# Tuning a minibinder against a MarR family regulator

The target is a MarR family winged helix-turn-helix transcriptional regulator from Hyphomicrobiales.

Target sequence: MSERSLNDYLAYVVAQTHRKLHGDLERELQAEGVSVEQWRMLEVLSGRNGLSMGEIADLVLMNHPALTKMTDRMVARGLVHRLPDPQDQRRVLVTITKLGFELFERVRERVEEQNSALEERLGHKGSADLRKLLGSVINLGEAGR

Starting binder sequence: NEEDDKRLIKMFFYARYILQNGEIKDYKEAKKILDKFREFAAKADLTDEGKYLAEDFEFRLEVDLERIKEKQ

Folding the sequences together gives this model.
Amino acid sequence: MSERSLNDYLAYVVAQTHRKLHGDLERELQAEGVSVEQWRMLEVLSGRNGLSMGEIADLVLMNHPALTKMTDRMVARGLVHRLPDPQDQRRVLVTITKLGFELFERVRERVEEQNSALEERLGHKGSADLRKLLGSVINLGEAGR
Amino acid sequence: NEEDDKRLIKMFFYARYILQNGEIKDYKEAKKILDKFREFAAKADLTDEGKYLAEDFEFRLEVDLERIKEKQ
């Protein structure tokens, strides 16, 4: 029976993978003055009618205090709006501005280039298999969620 | 005024809902939704903030309309 080192644990390898990919993308987006998390927020808002802070937090993988602080900065930059929900006046929805959408479009090209380069190095089958395996791990123990 | 700003916001979310979740797939019918929004925005007595929002909202609806055009 072999003994395990730290690199034998899947959770550690995933953490290293995240650190590598997130760090690489952060460097690519630095020229645009946009963090990876800010790009994620613009991306989810580009396709939606407006999202609550709770919905955004889940989608961009941020806790609420951090998201609130980031959203304040994005409002100040004119990238997003906070608007009253027409169906519940006590609720706030966040929407993307024209400036935010234009930034999203420009940044999207850089993100897509990085993703394509990774997919090319893995090969199309390799990248598809990796996506399926990661998805399986993400859904493990959630009973078909 | 602030009341017209609120109506603008309601019109925007309604238009977005119809263009995204309705069964409007014909470009000419979809364009009528944008034209109605433009007509309201032009006639409304908006605050400076409302005027800024109207520009962003119009842009957003134009993106929705272009996506419908591309699918035809």
């Amino acid at each position: 029976m072999s003994e395990r080192s730290l690199n034998d644990y899947l959770a550690y390898v995933v953490a290293q993978t995240h650190r590598k990919l997130h760090g690489d993308l952060e460097r690519e987006l630095q020229a645009e003055g946009v963090s990876v998390e800010q790009w994620r927020m613009l991306e989810v808002l580009s396709g939606r009618n407006g999202l609550s802070m709770g919905e955004i937090a889940d989608l961009v993988l941020m806790n609420h205090p951090a998201l609130t602080k980031m959203t304040d900065r994005m409002v100040a930059r004119g990238l997003v709006h906070r608007l009253p929900d027409p169906q519940d006046q006590r609720r706030v929805l966040v929407t993307i501005t024209k400036l935010g959408f234009e930034l999203f479009e420009r940044v999207r090209e850089r993100v897509e280039e990085q993703n394509s380069a990774l997919e090319e190095r893995l090969g199309h089958k390799g990248s598809a298999d990796l996506r399926k395996l990661l998805g399986s791990v993400i859904n493990l123990g959630e009973a078909g969620r | 005024n602030e009341e017209d700003d609120k109506r603008l916001i309601k019109m925007f979310f309604y238009a977005r809902y119809i263009l995204q979740n309705g069964e409007i797939k014909d470009y000419k019918e979809a364009k009528k939704i944008l034209d109605k929004f433009r007509e309201f925005a032009a006639k409304a007595d908006l605050t400076d903030e409302g005027k800024y929002l109207a520009e962003d909202f119009e842009f957003r609806l134009e993106v929705d309309l272009e996506r419908i055009k591309e699918k035809q």

All structures, and the effect of every mutation, are inferred from computer predictions rather than measured.

## The two contact helices

If Y52→K and F59→L go into the binder, is the complex more or less stable?

Prediction: Much less stable. In the parent sequence, these helix 3 rings lie against the target, Y52 at H81 and F59 at K98 and F101. The mutant has no reliable modelled placement. Losing either aromatic surface could be responsible.

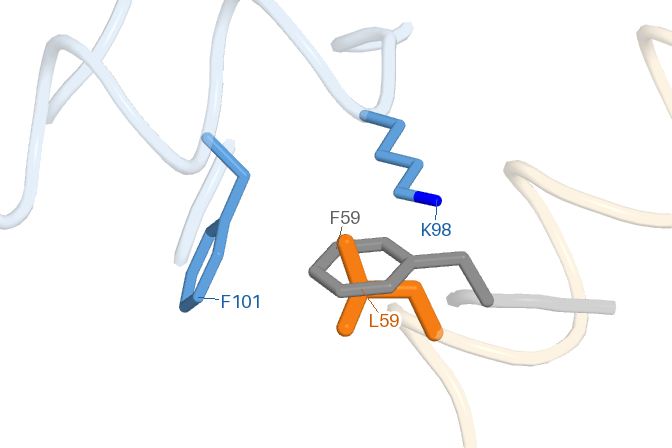
F59→L beside target K98 and F101, with the old side chain gray, the new one orange and target residues blue. Only one of the repeated predictions is pictured each time, with dashes for its possible hydrogen bonds; the text counts only contacts that most of the models share.

Do F57→Y and R67→E make the binder less effective?

Prediction: Yes, far less effective. On helix 3, F57 rests against target L83, while R67 grazes target S46 and F101. With a hydroxyl added and a charge reversed, the binder's position becomes uncertain, and the two effects cannot be separated.

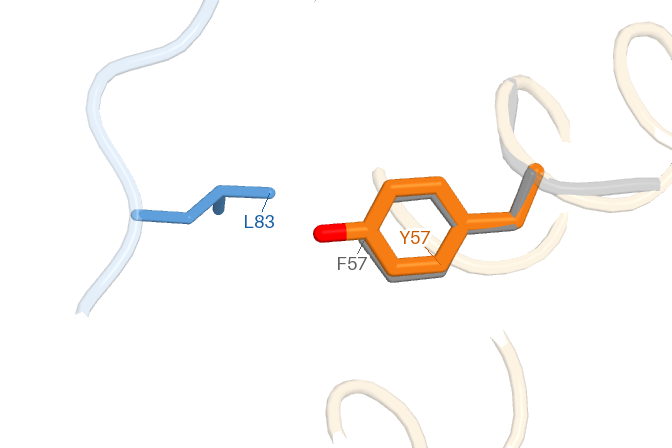
F57→Y near target L83, with the mutant laid onto the earlier design's pose.

Does I9→F improve or worsen binding?

Prediction: It worsens binding greatly. I9, on helix 1, fits against target L83 and P84, and the mutant finds no convincing fit. Phenylalanine is also hydrophobic, so its size or shape is the likely problem.

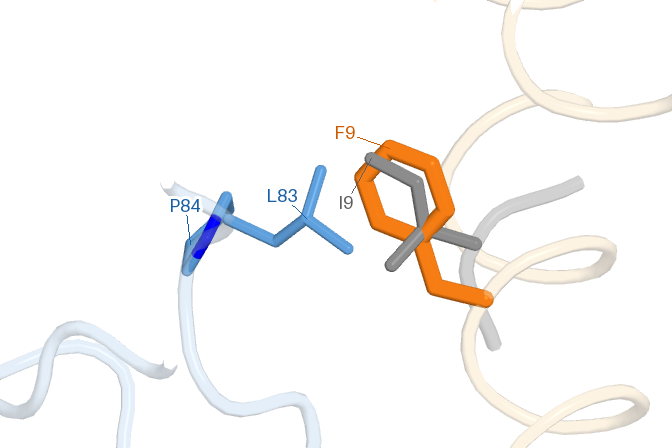
I9→F beside target L83 and P84.

Imagine a binder that differs from the parent sequence only by Y52→F and V63→A. How does its affinity compare?

Prediction: Lower affinity. Helix 3 loses a hydroxyl near target H81 and part of the side chain that meets target F101. Alanine may cover that ring less well, but the mutant's placement is too uncertain to blame either mutation.

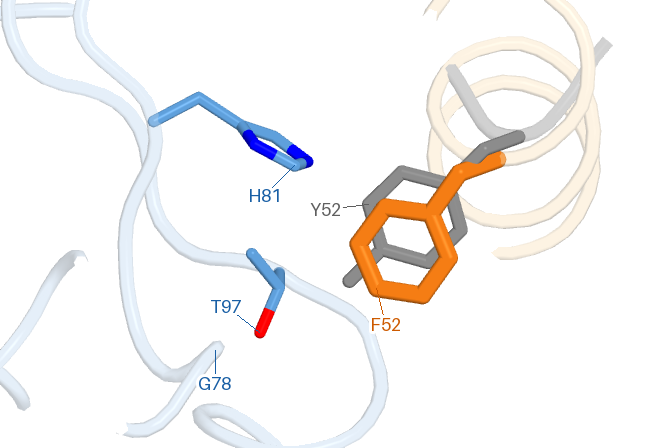
Y52→F with target G78, H81 and T97.

Is the F59→N mutant an improvement on the parent sequence?

Prediction: No, a step backward. The binder's F59 ring suits target F101 and the hydrocarbon stretch of target K98. Small, polar asparagine probably cannot replace that surface, and no dependable bound arrangement emerges.

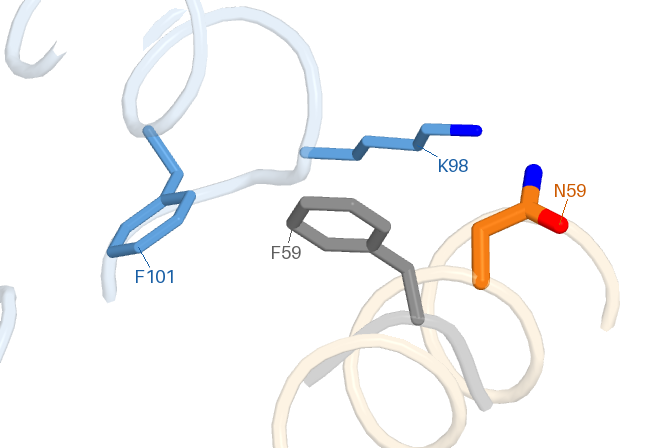
F59→N beside target K98 and F101.

## The middle of helix 3

Are K10→R and D56→W tolerated without loss of affinity?

Prediction: No, much affinity is lost. K10 on helix 1 touches target P86, while D56 on helix 3 hydrogen bonds to target H81 and lies against T97. The mutant cannot be placed reliably. Arginine preserves the charge, making bulky tryptophan the likelier culprit, though this pair cannot establish that.

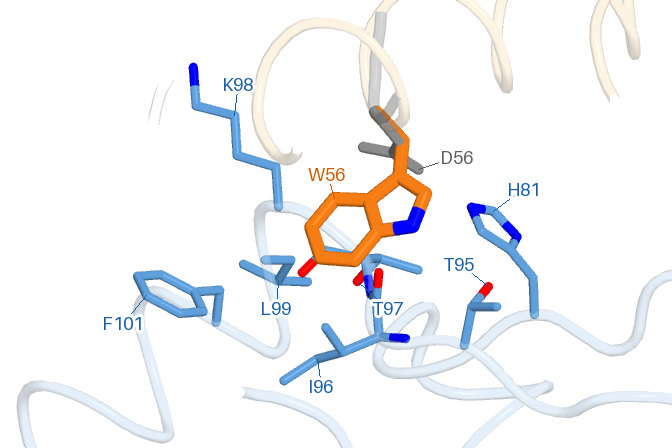
D56→W laid onto the earlier design's pose, with target residues including H81, T97 and K98.

With D56→V alone, is the complex more or less stable?

Prediction: Far less stable. Valine is close to aspartate in size, but its side chain cannot hydrogen bond to target H81. The binding geometry again becomes uncertain, suggesting that this polar contact helps anchor the binder.

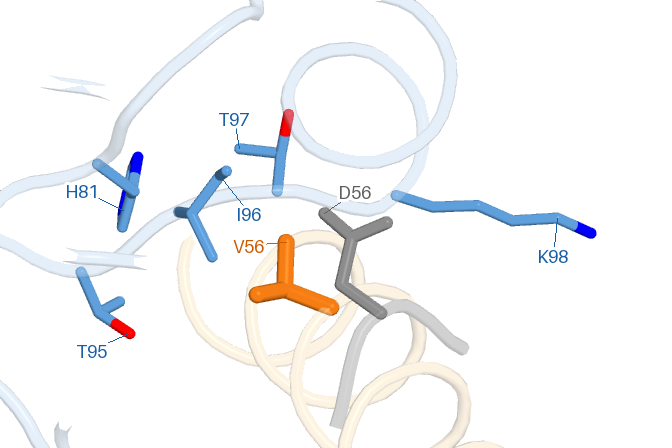
D56→V among target H81, T95, I96, T97 and K98.

## Helix 1 and the target's loops

Do R16→I and Q20→N make the binder less effective?

Prediction: No, more effective. R16 hydrogen bonds to the backbone of target R48; isoleucine gives up that bond but still touches target N49. Where Q20 only brushes this loop, the shorter N20 hydrogen bonds to N49. Binder R60 also gains a bond to the backbone of target L45. Either mutation could drive the gain, and both enter the parent sequence.

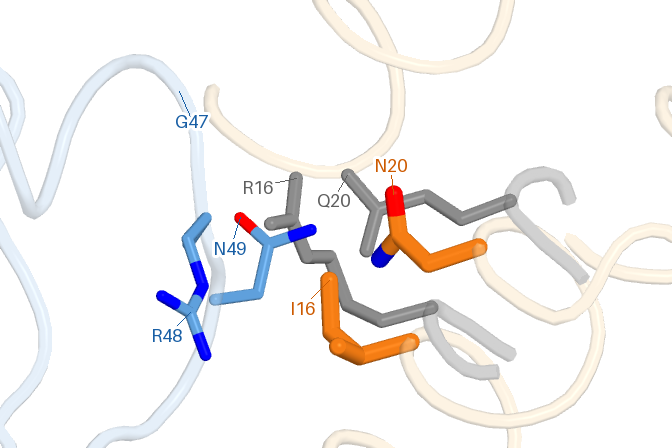
R16→I and Q20→N beside target G47, R48 and N49.

Does F13→Y improve or worsen binding?

Prediction: It worsens binding. F13 on helix 1 nestles among target L83, P86, L93 and T95. Tyrosine trades T95 for target G50, and binder K10 loses touch with P86. This largely nonpolar patch probably accommodates a hydroxyl poorly.

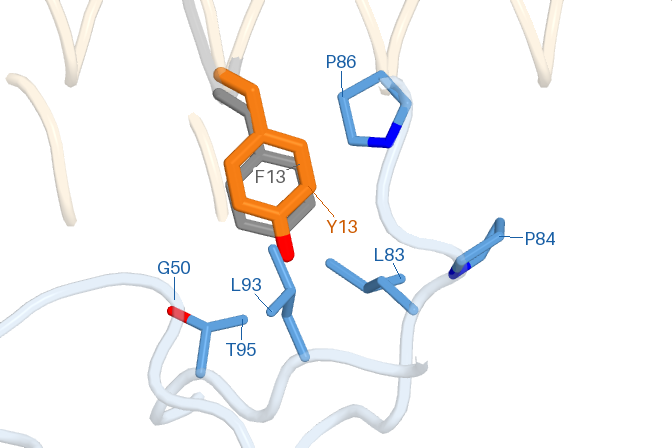
F13→Y among target G50, L83, P84, P86, L93 and T95.

## Along the face of helix 3

Imagine the parent sequence with only Y52→S added. How does its affinity compare?

Prediction: Higher affinity. Tyrosine leans on target H81, whereas serine makes no lasting contact with the target. The contacts do not explain the gain, but the ring is evidently dispensable. S52 is carried forward.

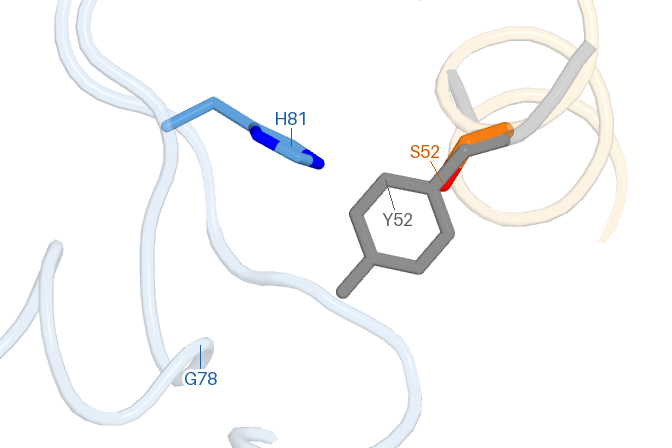
Y52→S near target G78 and H81.

Is the L53→V mutant an improvement on the parent sequence?

Prediction: No, roughly equal. L53 reaches target H81 and L83, while the shorter valine reaches only H81. Binder F12 also leaves target T95. These losses appear to cost little, and the parent sequence keeps leucine.

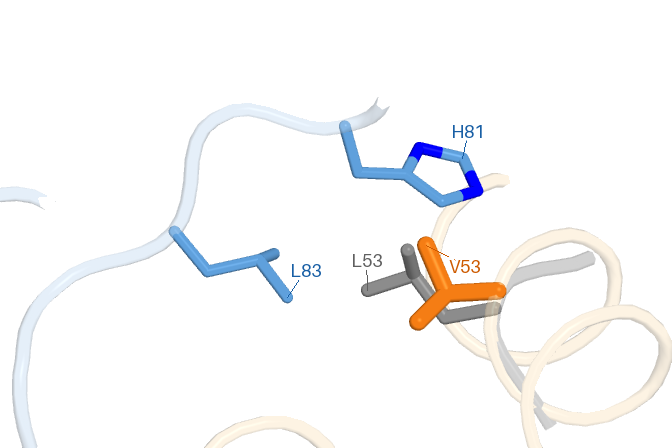
L53→V beside target H81 and L83.

Is F57→Y on its own tolerated without loss of affinity?

Prediction: No, affinity falls sharply. Either ring touches target L83, but with tyrosine, binder F12 loses target T95 and binder D56 fits less closely against target H81. The added hydroxyl may disturb how the helices sit.

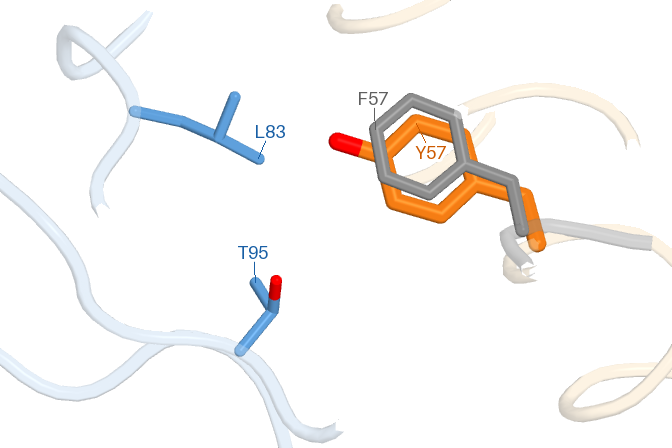
F57→Y with target L83 and T95.

If R60→F goes into the binder, is the complex more or less stable?

Prediction: Much less stable. R60 hydrogen bonds to the backbone of target L45 and S46. Phenylalanine instead meets target R48, I96, T97, K98 and F101, and binder D64 gains a salt bridge to R48. These new contacts apparently cannot make up for arginine's bonds and the packing lost elsewhere.

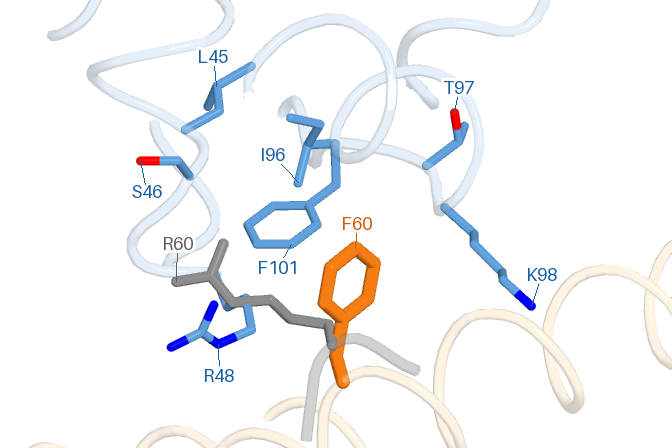
R60→F among target residues including L45, S46, R48 and F101.

Do I16→R and D56→E make the binder less effective?

Prediction: Yes, far less effective. I16 touches target N49, while D56 hydrogen bonds to target H81 and the backbone of K98. The mutant has no trustworthy placement. Glutamate keeps the charge but may be too long for those bonds, although the restored arginine could also contribute.

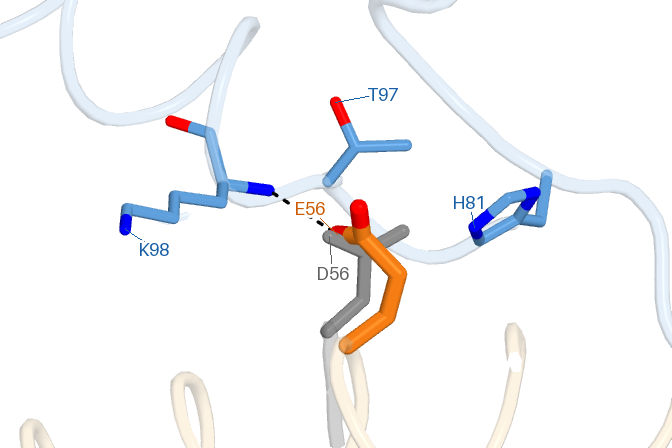
D56→E beside target H81, T97 and K98.

## Around the target's strands

Do F12→V and L53→V together improve or worsen binding?

Prediction: They improve it. On helix 1, F12 rests against target T95, whereas V12 only skims target L83. V53 keeps leucine's contacts with target H81 and L83. Binder F13 shifts toward target P84 and D85, and binder I9 gains target P86. Since L53→V alone looks neutral, the smaller residue 12 probably lets helix 1 settle, perhaps with help from V53. Both join the parent sequence.

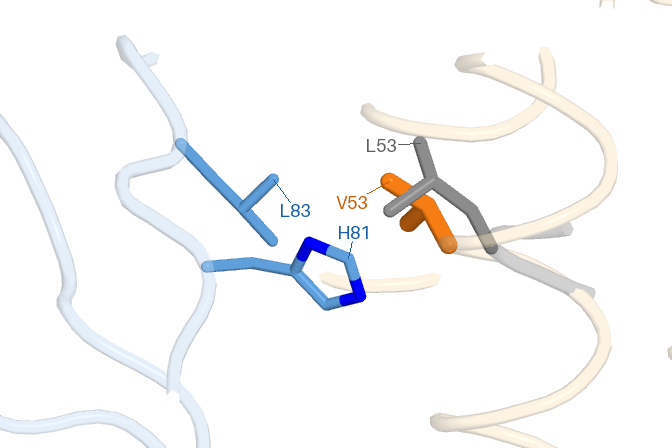
L53→V with target H81 and L83.

Imagine changing the parent sequence only by V12→Y. How does affinity compare?

Prediction: Much lower affinity. Tyrosine swaps a glancing contact with target L83 for one with T95. Binder I9 and F13 lose their recently gained contacts with target P84, D85 and P86, suggesting that a large ring here shifts helix 1 away from that stretch.

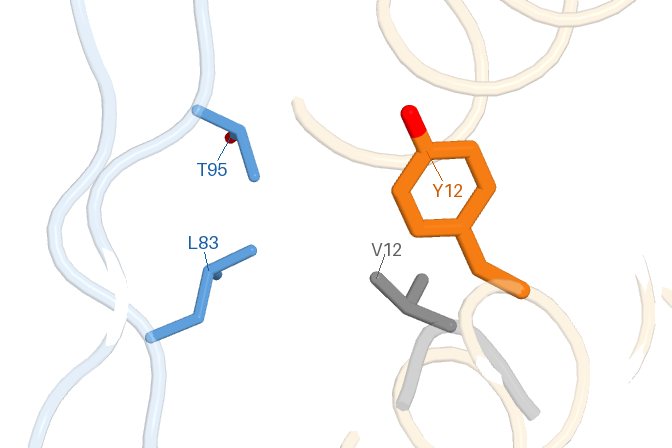
V12→Y near target L83 and T95.

Is the mutant combining V12→Y and E49→Q an improvement?

Prediction: No, a large step backward. Y12 now hydrogen bonds to target N49, yet binder I9 and F13 lose the same contacts. Residue 49 of the binder, on helix 3, has no stable target contact in either form. Tyrosine is probably the main problem, given its effect alone.

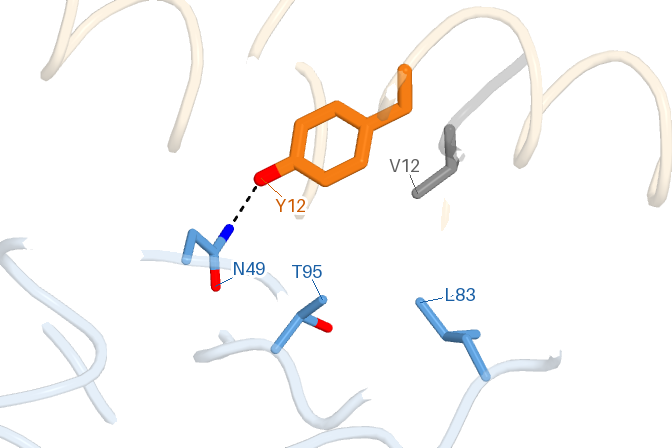
V12→Y with target N49, L83 and T95.

Are K32→P and F57→Y tolerated without loss of affinity?

Prediction: No, affinity is lost. Binder residue 32, on helix 2, makes no persistent target contact, and either ring at 57 only brushes target N49. Binder I9, however, loses target L83. Proline may strain helix 2, and tyrosine is unfavorable in an earlier parent sequence, so either could contribute.

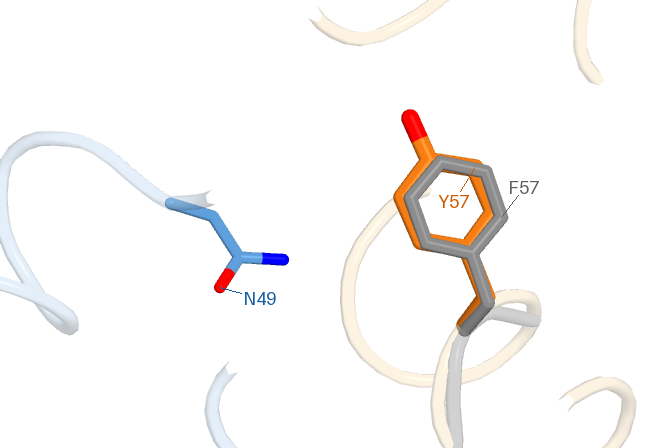
F57→Y near target N49.

If I9→F and V63→P go into the binder, is the complex more or less stable?

Prediction: Far less stable. F9 keeps target L83 but loses P86, while P63 gives up valine's contact with target F101. Binder N20 also loses its hold on target R48 and N49. A poorly fitting ring and a proline distorting helix 3 are both plausible causes.

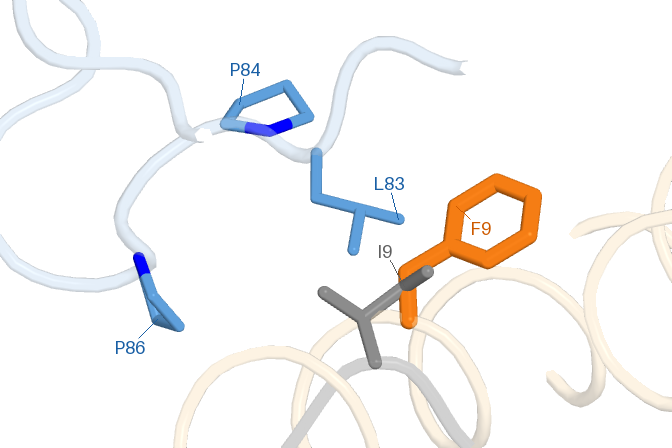
I9→F beside target L83, P84 and P86.

## The whole interface

The best design carries F12→V, R16→I, Q20→N, Y52→S and L53→V. It is predicted to bind far better than the starting binder, and its interface is modelled with confidence.

Final binder sequence: NEEDDKRLIKMVFYAIYILNNGEIKDYKEAKKILDKFREFAAKADLTDEGKSVAEDFEFRLEVDLERIKEKQ

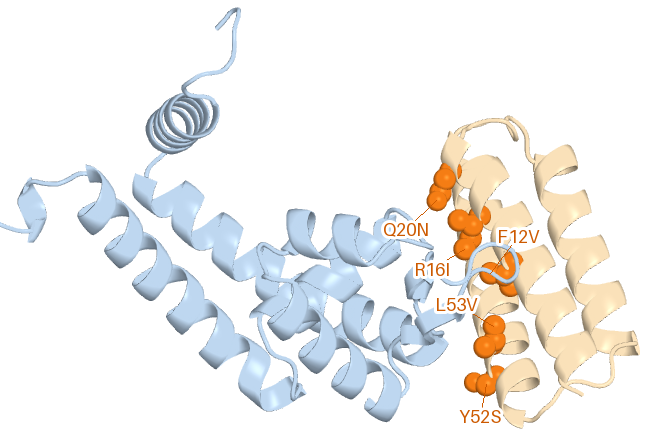
The final complex, with the target pale blue, the binder pale orange and side chains that differ from the start as orange spheres.

On binder helix 1, the predictions favor hydrophobic I9 and F13 against the target patch around L83 and P86, with K10 alongside and a small residue such as valine at 12. They also favor the pairing of I16, against target G50 and L93, with N20, which bonds to the backbone of target N49.

On helix 3, they favor precise polar anchors: D56 for target H81 and the K98 backbone, and R60 for the backbone of target L45 and S46, with binder R67 also bonding to S46. Nonpolar side chains flank these anchors, V53 at target H81 and L83, and F59 and V63 at target F101. Serine is preferred to tyrosine at binder position 52.

The predictions argue against rings at binder positions 9 and 12, hydroxyls on F13 or F57, a small polar residue at 59, and hydrophobic replacements for D56 or R60. Prolines within the helices also look risky, although they appear only alongside other mutations.